A surface crowded with charges is hard to bind, because every polar group that gives up its water needs a new partner. The site considered here, on the Stage 0 sporulation protein A homolog from Eubacteriales, spans a helix, a loop and a strand, with acidic and basic side chains scattered among a few hydrophobic ones. The binder is a nanobody. All structures and binding outcomes below are predictions, with no measurements behind them.

Target sequence: MLLNIAICDDEDSSRKIMIEYIERILDIENYRISEYKSGEELLSNFPEVIDILLLDVQMGGLTGMQAAKEIRRFDTSVNIIFTTAFVDFMQEGYEVRAFRYLLKPIAYEDFKKHLLGCINSILESEKRHLAIKEIENGNIVRIPIDSILYVETESRYVLIHTDKKTYKSRMGISNIERELECTKFYRCHRCYLINLKKVEGMKQNSVLIKGEDIIVSRYKMKELRIQLTSILGEILC

Starting nanobody: QLQLVESGGGLVQAGGSMRLSCAASRNIDDYNMGWHRQAPGKQRELVAKIPRYTSFYADSVKGRFTISRDNTKNTVYLQMNSLKVEDTAVYYCAAAARSTPDLYWGQGTQVTVSS

Folding the sequences together gives this model.
């Protein structure tokens, strides 16, 4: 995965040390670094894509804490790791939902521990989910995409079949298809949206998923074979 | 656009040495450079990296392999000593831009270590 890391510190030596630590910890294909020398520069040039912000608390002008408060007004997701020479700022960091504090001078092992902890937290939250409103209780449910076998229409709602249970929702199957656009799902019939990774077999007019035959529209069979052959080629090596 | 061309691969006996080279089509000063390898049936793995000046190694090659870069020649090297059969793989040079998502790979060079 490509991590977008920003470093905001008004001391060149502090930024250099953290860059050297990142270069040691992460493989060259897995990160990019943007540097900022002030809170003002960070806010004026805030990156479109950012996963981790290493932010010095004590800077001339706008402090790191003030910058974090401004950031939280428009970005509640970025993982902020403060760096500071002083422990007095820990309560304010809780209020801006900081991920961690690092005390200066920053030891490599402390930096590594917190950076890897932050990365693991990001990876766990990036497991892709489908959000639906369940008819039974009206609750919003987040369904892991890799658990979905297929989606079918039934009367005025859809059934979302997963490894463990079937969810029922009033969402349209076309809306679900759109939300799954960048995934390995295929609209094989006006009533069915299948997970290509879960197909166990293919017949003349259907596919087999967890023991169920799912009908495929006649004019879609050729494209479906191409898609399944591509996926099976990746699996069968 | 940056092009990377590996050379120096081939057949070598276990215990032998080999030097791989990676020539870049333009200046590499602003690139993190590395060597990866892919053995048959395995995923590509990092072997060694040299982001700027300091080199880092996978545990499986520490003490046997040395990565170096010559920015004036736009070239990265991998010196491989005390080669083992397990080192048999296709070796790839990689260049990653430091502040943009640009990532470049070479075509790879085969290294085969015979017992």

Numbering is sequential along each chain and follows no antibody scheme. Target residues are always identified as such; all others belong to the binder. Each variant is made from the running best and compared with it.

## Variant 1: S99T

Ser99, in CDR3, only grazes target Arg32 and Ile33. With S99T, computed binding goes up, and this variant becomes the running best. Threonine makes the same light contact, while Phe56 gains packing against target Glu23. The branched side chain may steady the loop, though the local contacts do not explain the gain.

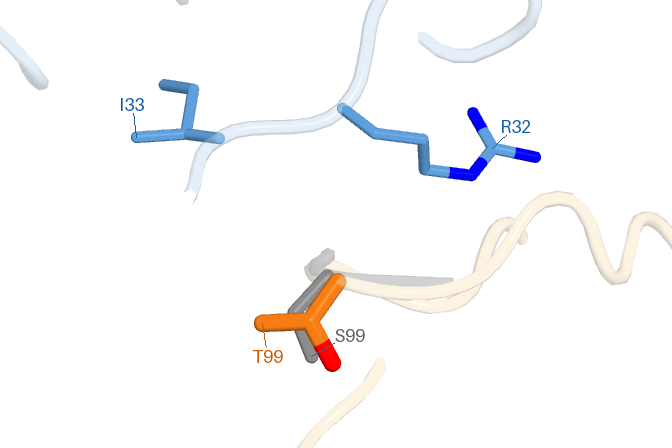
S99T beside target Arg32 and Ile33, with the old side chain in gray, the new one in orange and target residues in blue. Dashes in these pictures mark polar contacts in a single prediction; the text goes by what most predictions agree on, which may be fewer bonds.

## Variant 2: F56R and L103I

Phe56 in CDR2 rests against target Glu23 and Arg24, and framework Leu103 against target Glu29. Replacing both is predicted to be very harmful. Ile103 keeps its contact, but Arg56 puts a positive charge beside target Arg24. Despite new contacts from Arg52 and Tyr53, His36, Leu46 and Lys49 each lose one. Charge repulsion is a plausible cause, although neither substitution is tested alone.

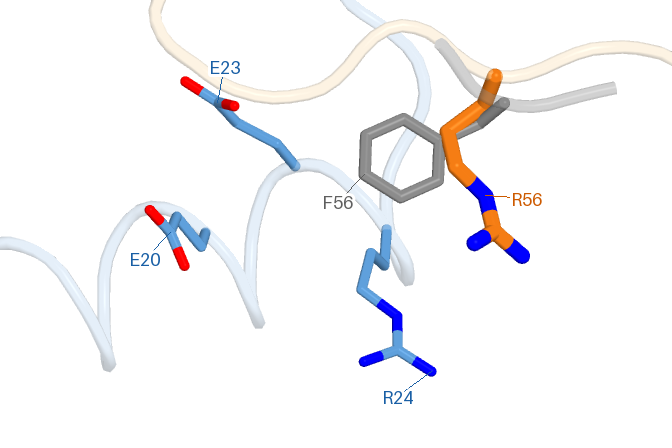
F56R with target Glu20, Glu23 and Arg24.

## Variant 3: G34S and P101Q

Gly34 in CDR1 brushes target Ile28, while Pro101 in CDR3 makes a backbone hydrogen bond to target Arg32. Computed binding drops sharply with the two substitutions, and the nanobody cannot be placed reliably. Serine may crowd a tight space, or losing proline may loosen CDR3.

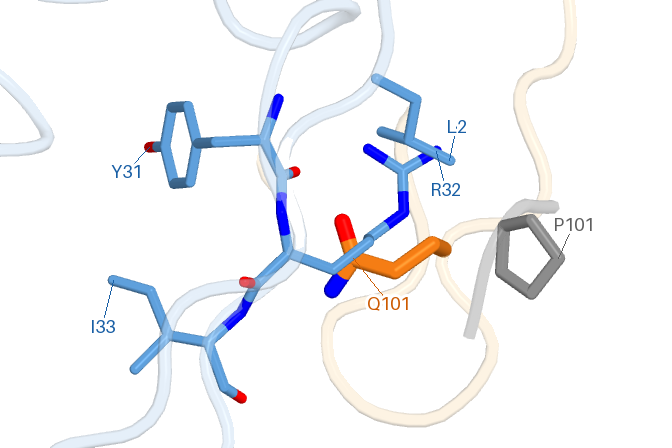
P101Q, laid onto the earlier design's pose, near target Leu2, Tyr31, Arg32 and Ile33.

## Variant 4: A97S

Ala97 in CDR3 also hydrogen-bonds to target Arg32 through its backbone. Adding a hydroxyl with A97S is predicted to be harmful. That bond survives, but neighbouring Arg98 loses its backbone pairing with target Ile33. Serine probably shifts the loop's preferred shape, so the cost appears one residue away.

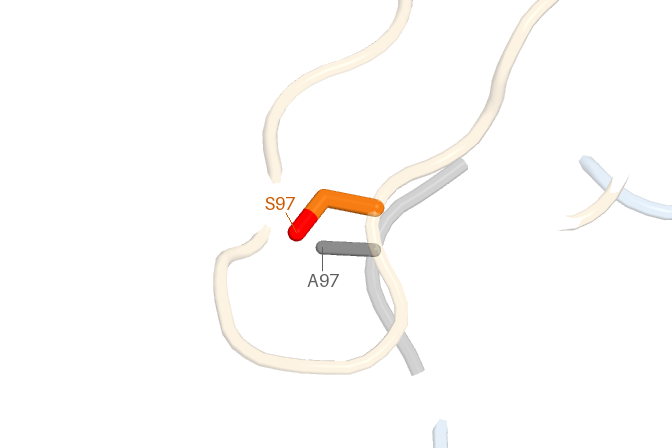
A97S, with no target residue close enough to be drawn.

## Variant 5: N32E and D102E

Asn32 in CDR1 lies against target Ile28 and hydrogen-bonds to target Tyr31; the backbone of Asp102 in CDR3 bonds to target Arg32. Turning both into glutamate sends computed binding far down and leaves no trustworthy pose. A new negative charge at position 32 may suit the acidic target loop poorly, but extra length at either position could also matter.

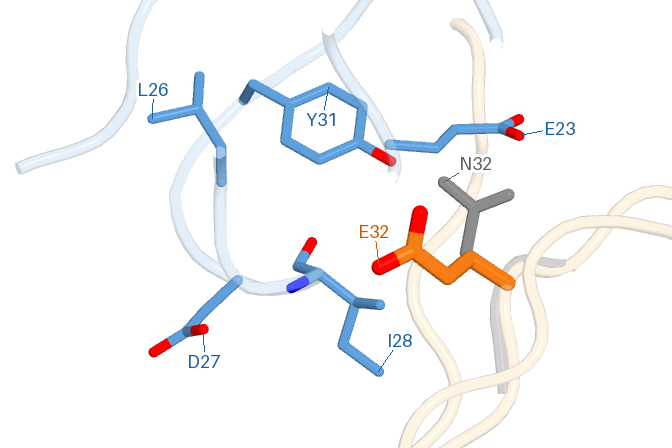
N32E, laid onto the earlier design's pose, among target Glu23, Leu26, Asp27, Ile28 and Tyr31.

## Variant 6: D30N and S55T

Neither Asp30 in CDR1 nor Ser55 in CDR2 touches the target consistently. Substituting both is predicted to be very helpful, and the pair joins S99T in the running best.

The new residues make no steady contact either, but CDR2 engages differently. Arg52 trades its salt bridge with target Glu23 for one with target Glu35 and gains a backbone hydrogen bond to target Glu23, while Tyr53 meets target Lys16. Removing a negative charge may ease approach to an acidic site, or threonine may shape CDR2. The same new contacts appear in variant 2, so they alone do not guarantee a gain.

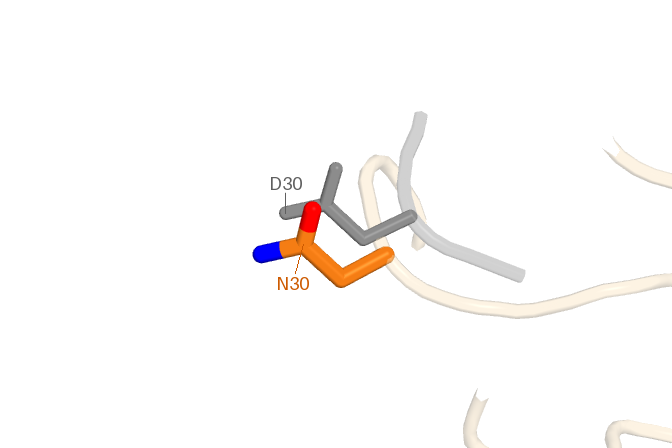
D30N, with no target residue near enough to be shown.

## Variant 7: A97G and R98F

Ala97 and Arg98 make backbone hydrogen bonds to target Arg32 and Ile33, respectively. This pair of substitutions is predicted to be harmless but brings no gain, so the running best stands. Phe98 keeps the strand pairing, which evidently does not need arginine. Gly97 only skims target Arg32, and His36 loses its hydrogen bond to target Glu29. The two substitutions could be offsetting each other.

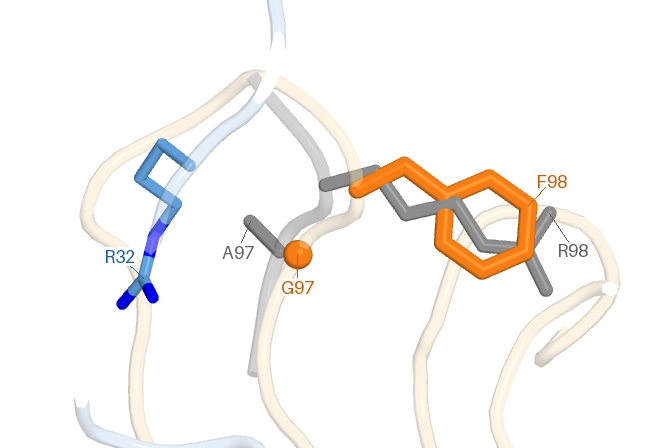
A97G and R98F next to target Arg32.

## Variant 8: Y53T

Tyr53 lies across Lys16, Ile19 and Glu20 of the target helix, and its backbone bonds to target Glu23. Computed binding falls steeply with Y53T. Threonine makes no lasting contact, Thr54 loses its packing against target Glu20, and the Arg52 salt bridge returns from target Glu35 to target Glu23. This single substitution suggests that tyrosine both covers the helix and holds its neighbours in place.

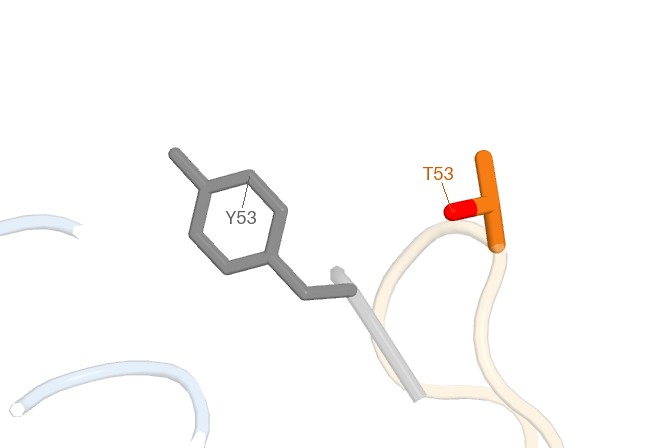
Y53T, with the old binder laid onto the new pose and no target residue close enough to be drawn.

## Variant 9: P101E

Here Pro101, with its backbone bond to target Arg32, is replaced alone. P101E is predicted to be harmful. Glutamate forms no salt bridge and merely brushes target Leu2 and Arg32, while Ala97 and Asp102 also lose their bonds to that arginine. Proline's ring probably keeps several backbone groups aligned, a reading that also fits variant 3.

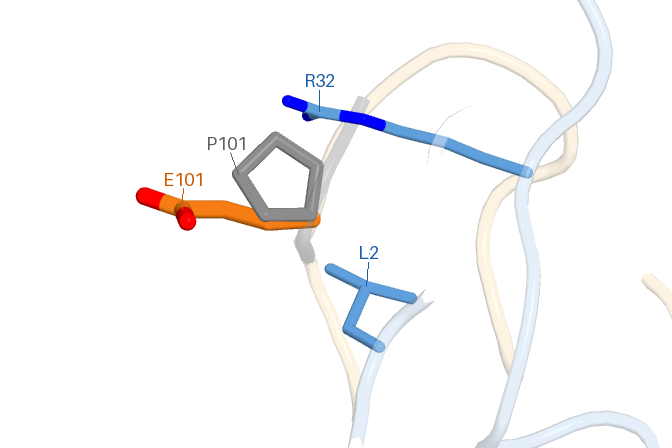
P101E near target Leu2 and Arg32.

## Variant 10: R52P and R98I

Arg52 has a backbone bond to target Glu23 and a salt bridge with target Glu35, and Arg98 pairs with the backbone of target Ile33. With both replaced, computed binding goes far down, and no dependable pose emerges. Proline cannot form the salt bridge and restricts the backbone, which makes it a likely cause, though isoleucine may contribute.

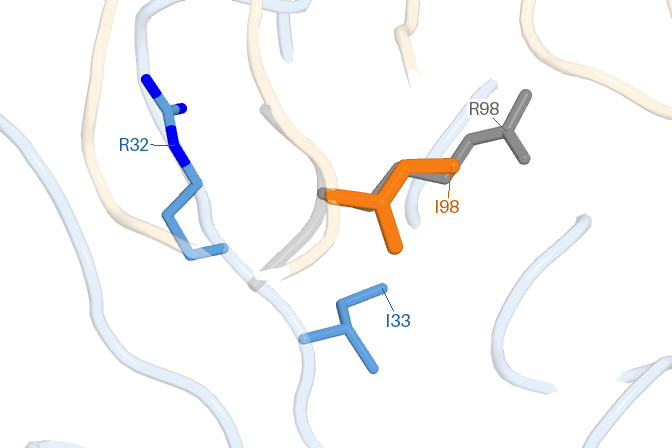
R98I, laid onto the earlier design's pose, beside target Arg32 and Ile33.

## Variant 11: T54H and T100F

Thr54 sits against target Glu20 and hydrogen-bonds to target Glu23 through both backbone and side chain. Thr100 makes a backbone bond to target Arg32. Exchanging the two threonines for rings is predicted to be severely harmful, and the binder's placement becomes uncertain. The lost hydroxyl at position 54, or added bulk at either position, could be responsible.

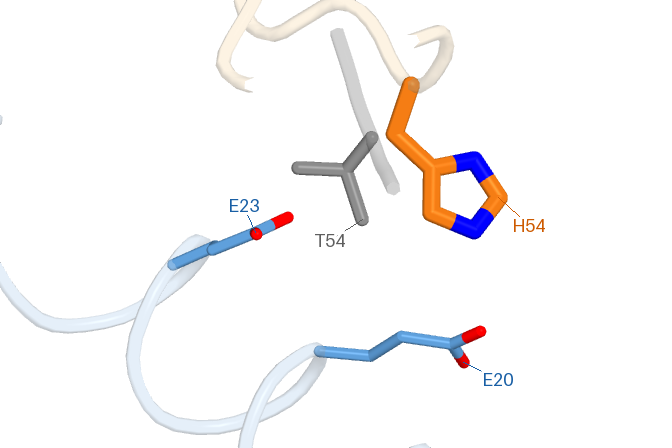
T54H, laid onto the earlier design's pose, with target Glu20 and Glu23.

## Variant 12: A97H and R98W

Ala97 and Arg98, whose backbones bond to target Arg32 and Ile33, both receive aromatic side chains. Computed binding rises, and the pair is carried forward in the running best. Both backbone bonds persist; Asn32 gains a hydrogen bond to target Tyr31, as in the starting design, and His36 loses its bond to target Glu29. The rings may favor a loop shape that fits the strand, but neither can be credited alone.

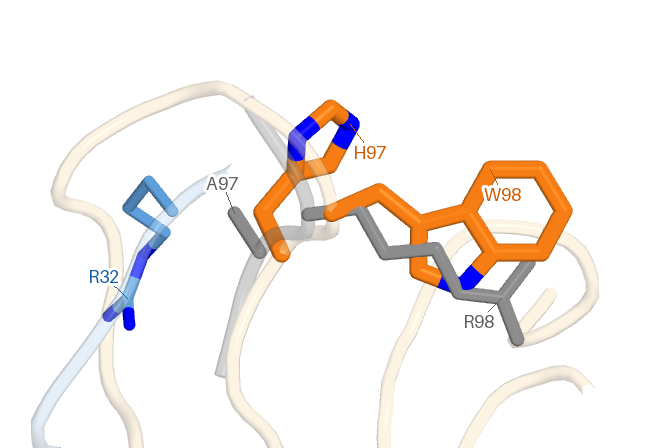
A97H and R98W alongside target Arg32.

## Variant 13: M33V and Y53W

Met33 in CDR1 lightly touches target Ile28, and Tyr53 covers target Lys16, Ile19 and Glu20. Together these substitutions are predicted to be strongly harmful. Val33 keeps the light contact. Trp53 still meets target Lys16 and Glu20, but no longer packs against target Ile19 or bonds to target Glu23, and Asn32, Lys49 and Arg52 each lose a polar contact. The larger ring may fit the helix poorly, or valine may disturb the support for CDR1.

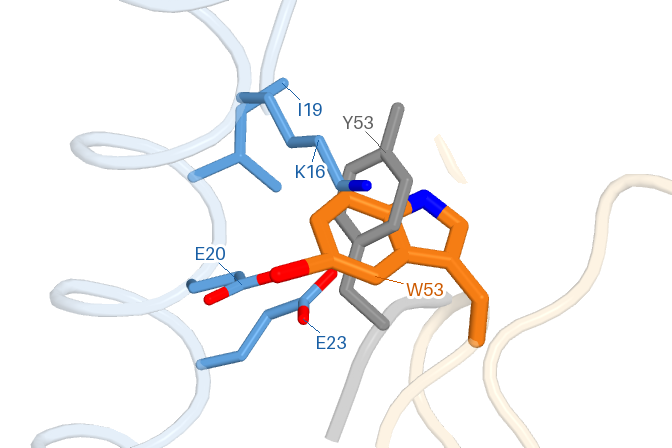
Y53W with target Lys16, Ile19, Glu20 and Glu23.

## Variant 14: N32V and H97F

Asn32 contacts target Ile28 and Tyr31, and the His97 backbone bonds to target Arg32. When both become hydrophobic, computed binding plunges and the complex cannot be modelled with confidence. Valine's side chain cannot hydrogen-bond to target Tyr31, which may be part of the cause; the share due to phenylalanine is unknown.

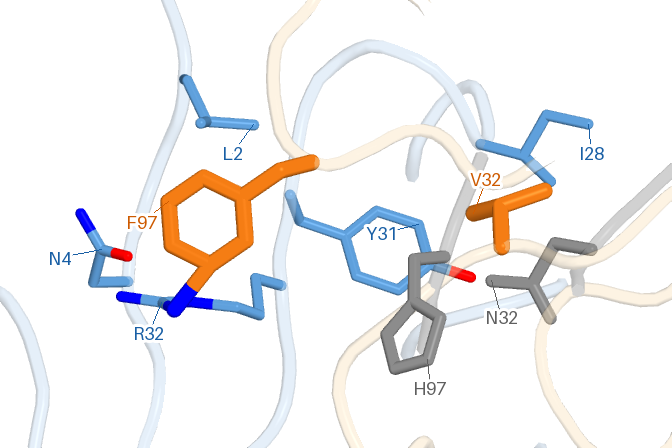
N32V and H97F with target Leu2, Asn4, Ile28, Tyr31 and Arg32.

## Variant 15: P51L and T99D

Pro51 in CDR2 presses against target Glu23, whereas Thr99 only grazes target Arg32 and Ile33. The double substitution is predicted to be highly harmful, with no reliable pose to inspect. Leucine may relax a bend in CDR2, or aspartate may add unwelcome charge near an acidic surface.

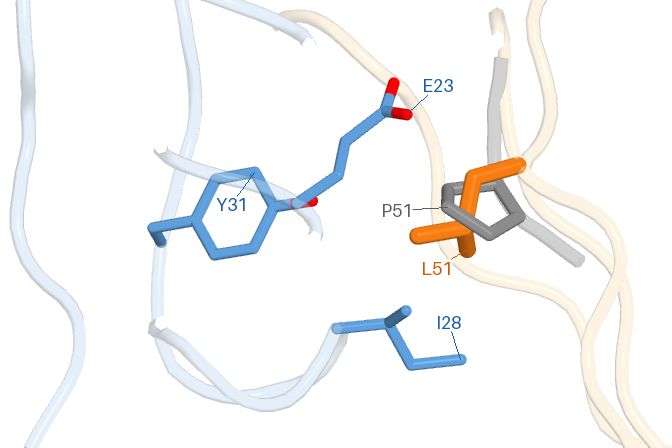
P51L near target Glu23, Ile28 and Tyr31.

## Variant 16: T99Q

Thr99, at the fringe of target Arg32 and Ile33, now changes alone. Computed binding holds about level with T99Q, and the running best keeps threonine. Glutamine reaches target Ser34 as well, but all its contacts remain faint, which probably explains why the extra length matters little.

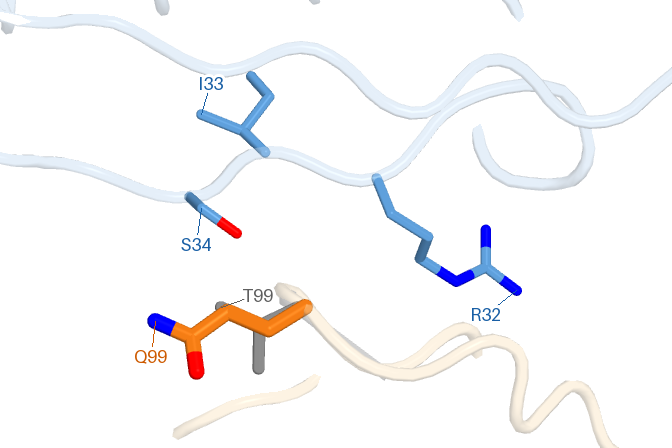
T99Q beside target Arg32, Ile33 and Ser34.

## Variant 17: P51L and F56L

Pro51 rests on target Glu23, and Phe56 by now only brushes target Arg24. Leucine at both positions takes computed binding far down. Leu51 contacts target Glu23 and Ile28, and Leu56 lies against target Arg24, but Lys49 loses its salt bridge with target Asp27. Added packing thus need not improve a design. Both variants containing P51L fare badly, which points to a role for proline without isolating it.

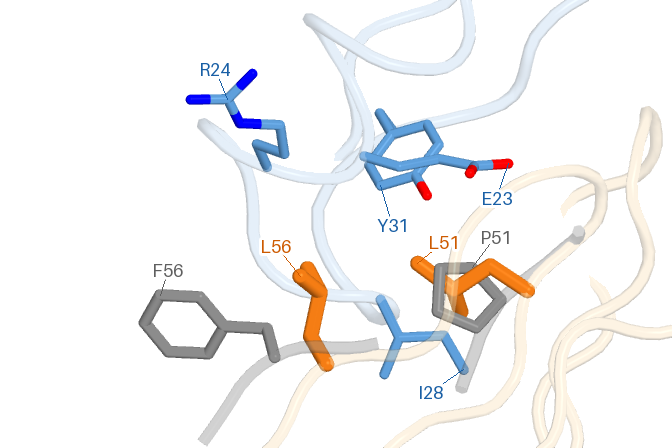
P51L and F56L with target Glu23, Arg24, Ile28 and Tyr31.

## The overall best and what the target wants

Variant 12 is the overall best, carrying D30N, S55T, A97H, R98W and S99T. Its predicted binding is far better than that of the start, and its interface is modelled with confidence.

Final nanobody: QLQLVESGGGLVQAGGSMRLSCAASRNIDNYNMGWHRQAPGKQRELVAKIPRYTTFYADSVKGRFTISRDNTKNTVYLQMNSLKVEDTAVYYCAAAHWTTPDLYWGQGTQVTVSS

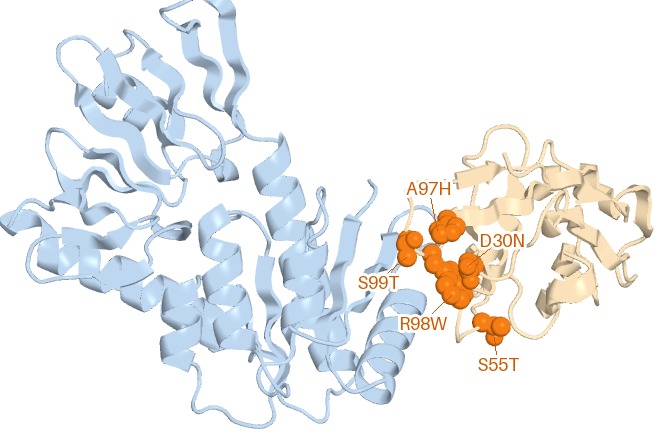
The whole final complex, with the target in pale blue, the binder in pale orange and side chains that differ from the start as orange spheres.

Along the target helix, the predictions favor a closely fitted CDR2: proline at 51, arginine at 52 to reach Glu35 on the target strand, tyrosine at 53 to cover the helix, and a small hydroxyl-bearing residue at 54 for target Glu23. Of these, only Tyr53 is tested alone. Around the target loop, they favor Lys49 opposite target Asp27, a neutral amide at position 32 beside target Ile28 and Tyr31, and nonpolar packing from Ala96 and Leu103.

At the target strand, the modelled interface relies on the binder's backbone. Positions 97 and 100 to 102 bond to target Arg32, and position 98 pairs with target Ile33. The predictions favor proline at 101, histidine with tryptophan at 97 and 98, and threonine or glutamine at 99. Away from direct contact, they strongly favor Asn30 together with Thr55.

They disfavor shrinking Tyr53 to threonine, serine at 97 and replacing Pro101. On the weaker evidence of paired substitutions, they also argue against a positive charge beside target Arg24, leucine at 51, and giving up the polar contacts of Asn32, Arg52 or Thr54.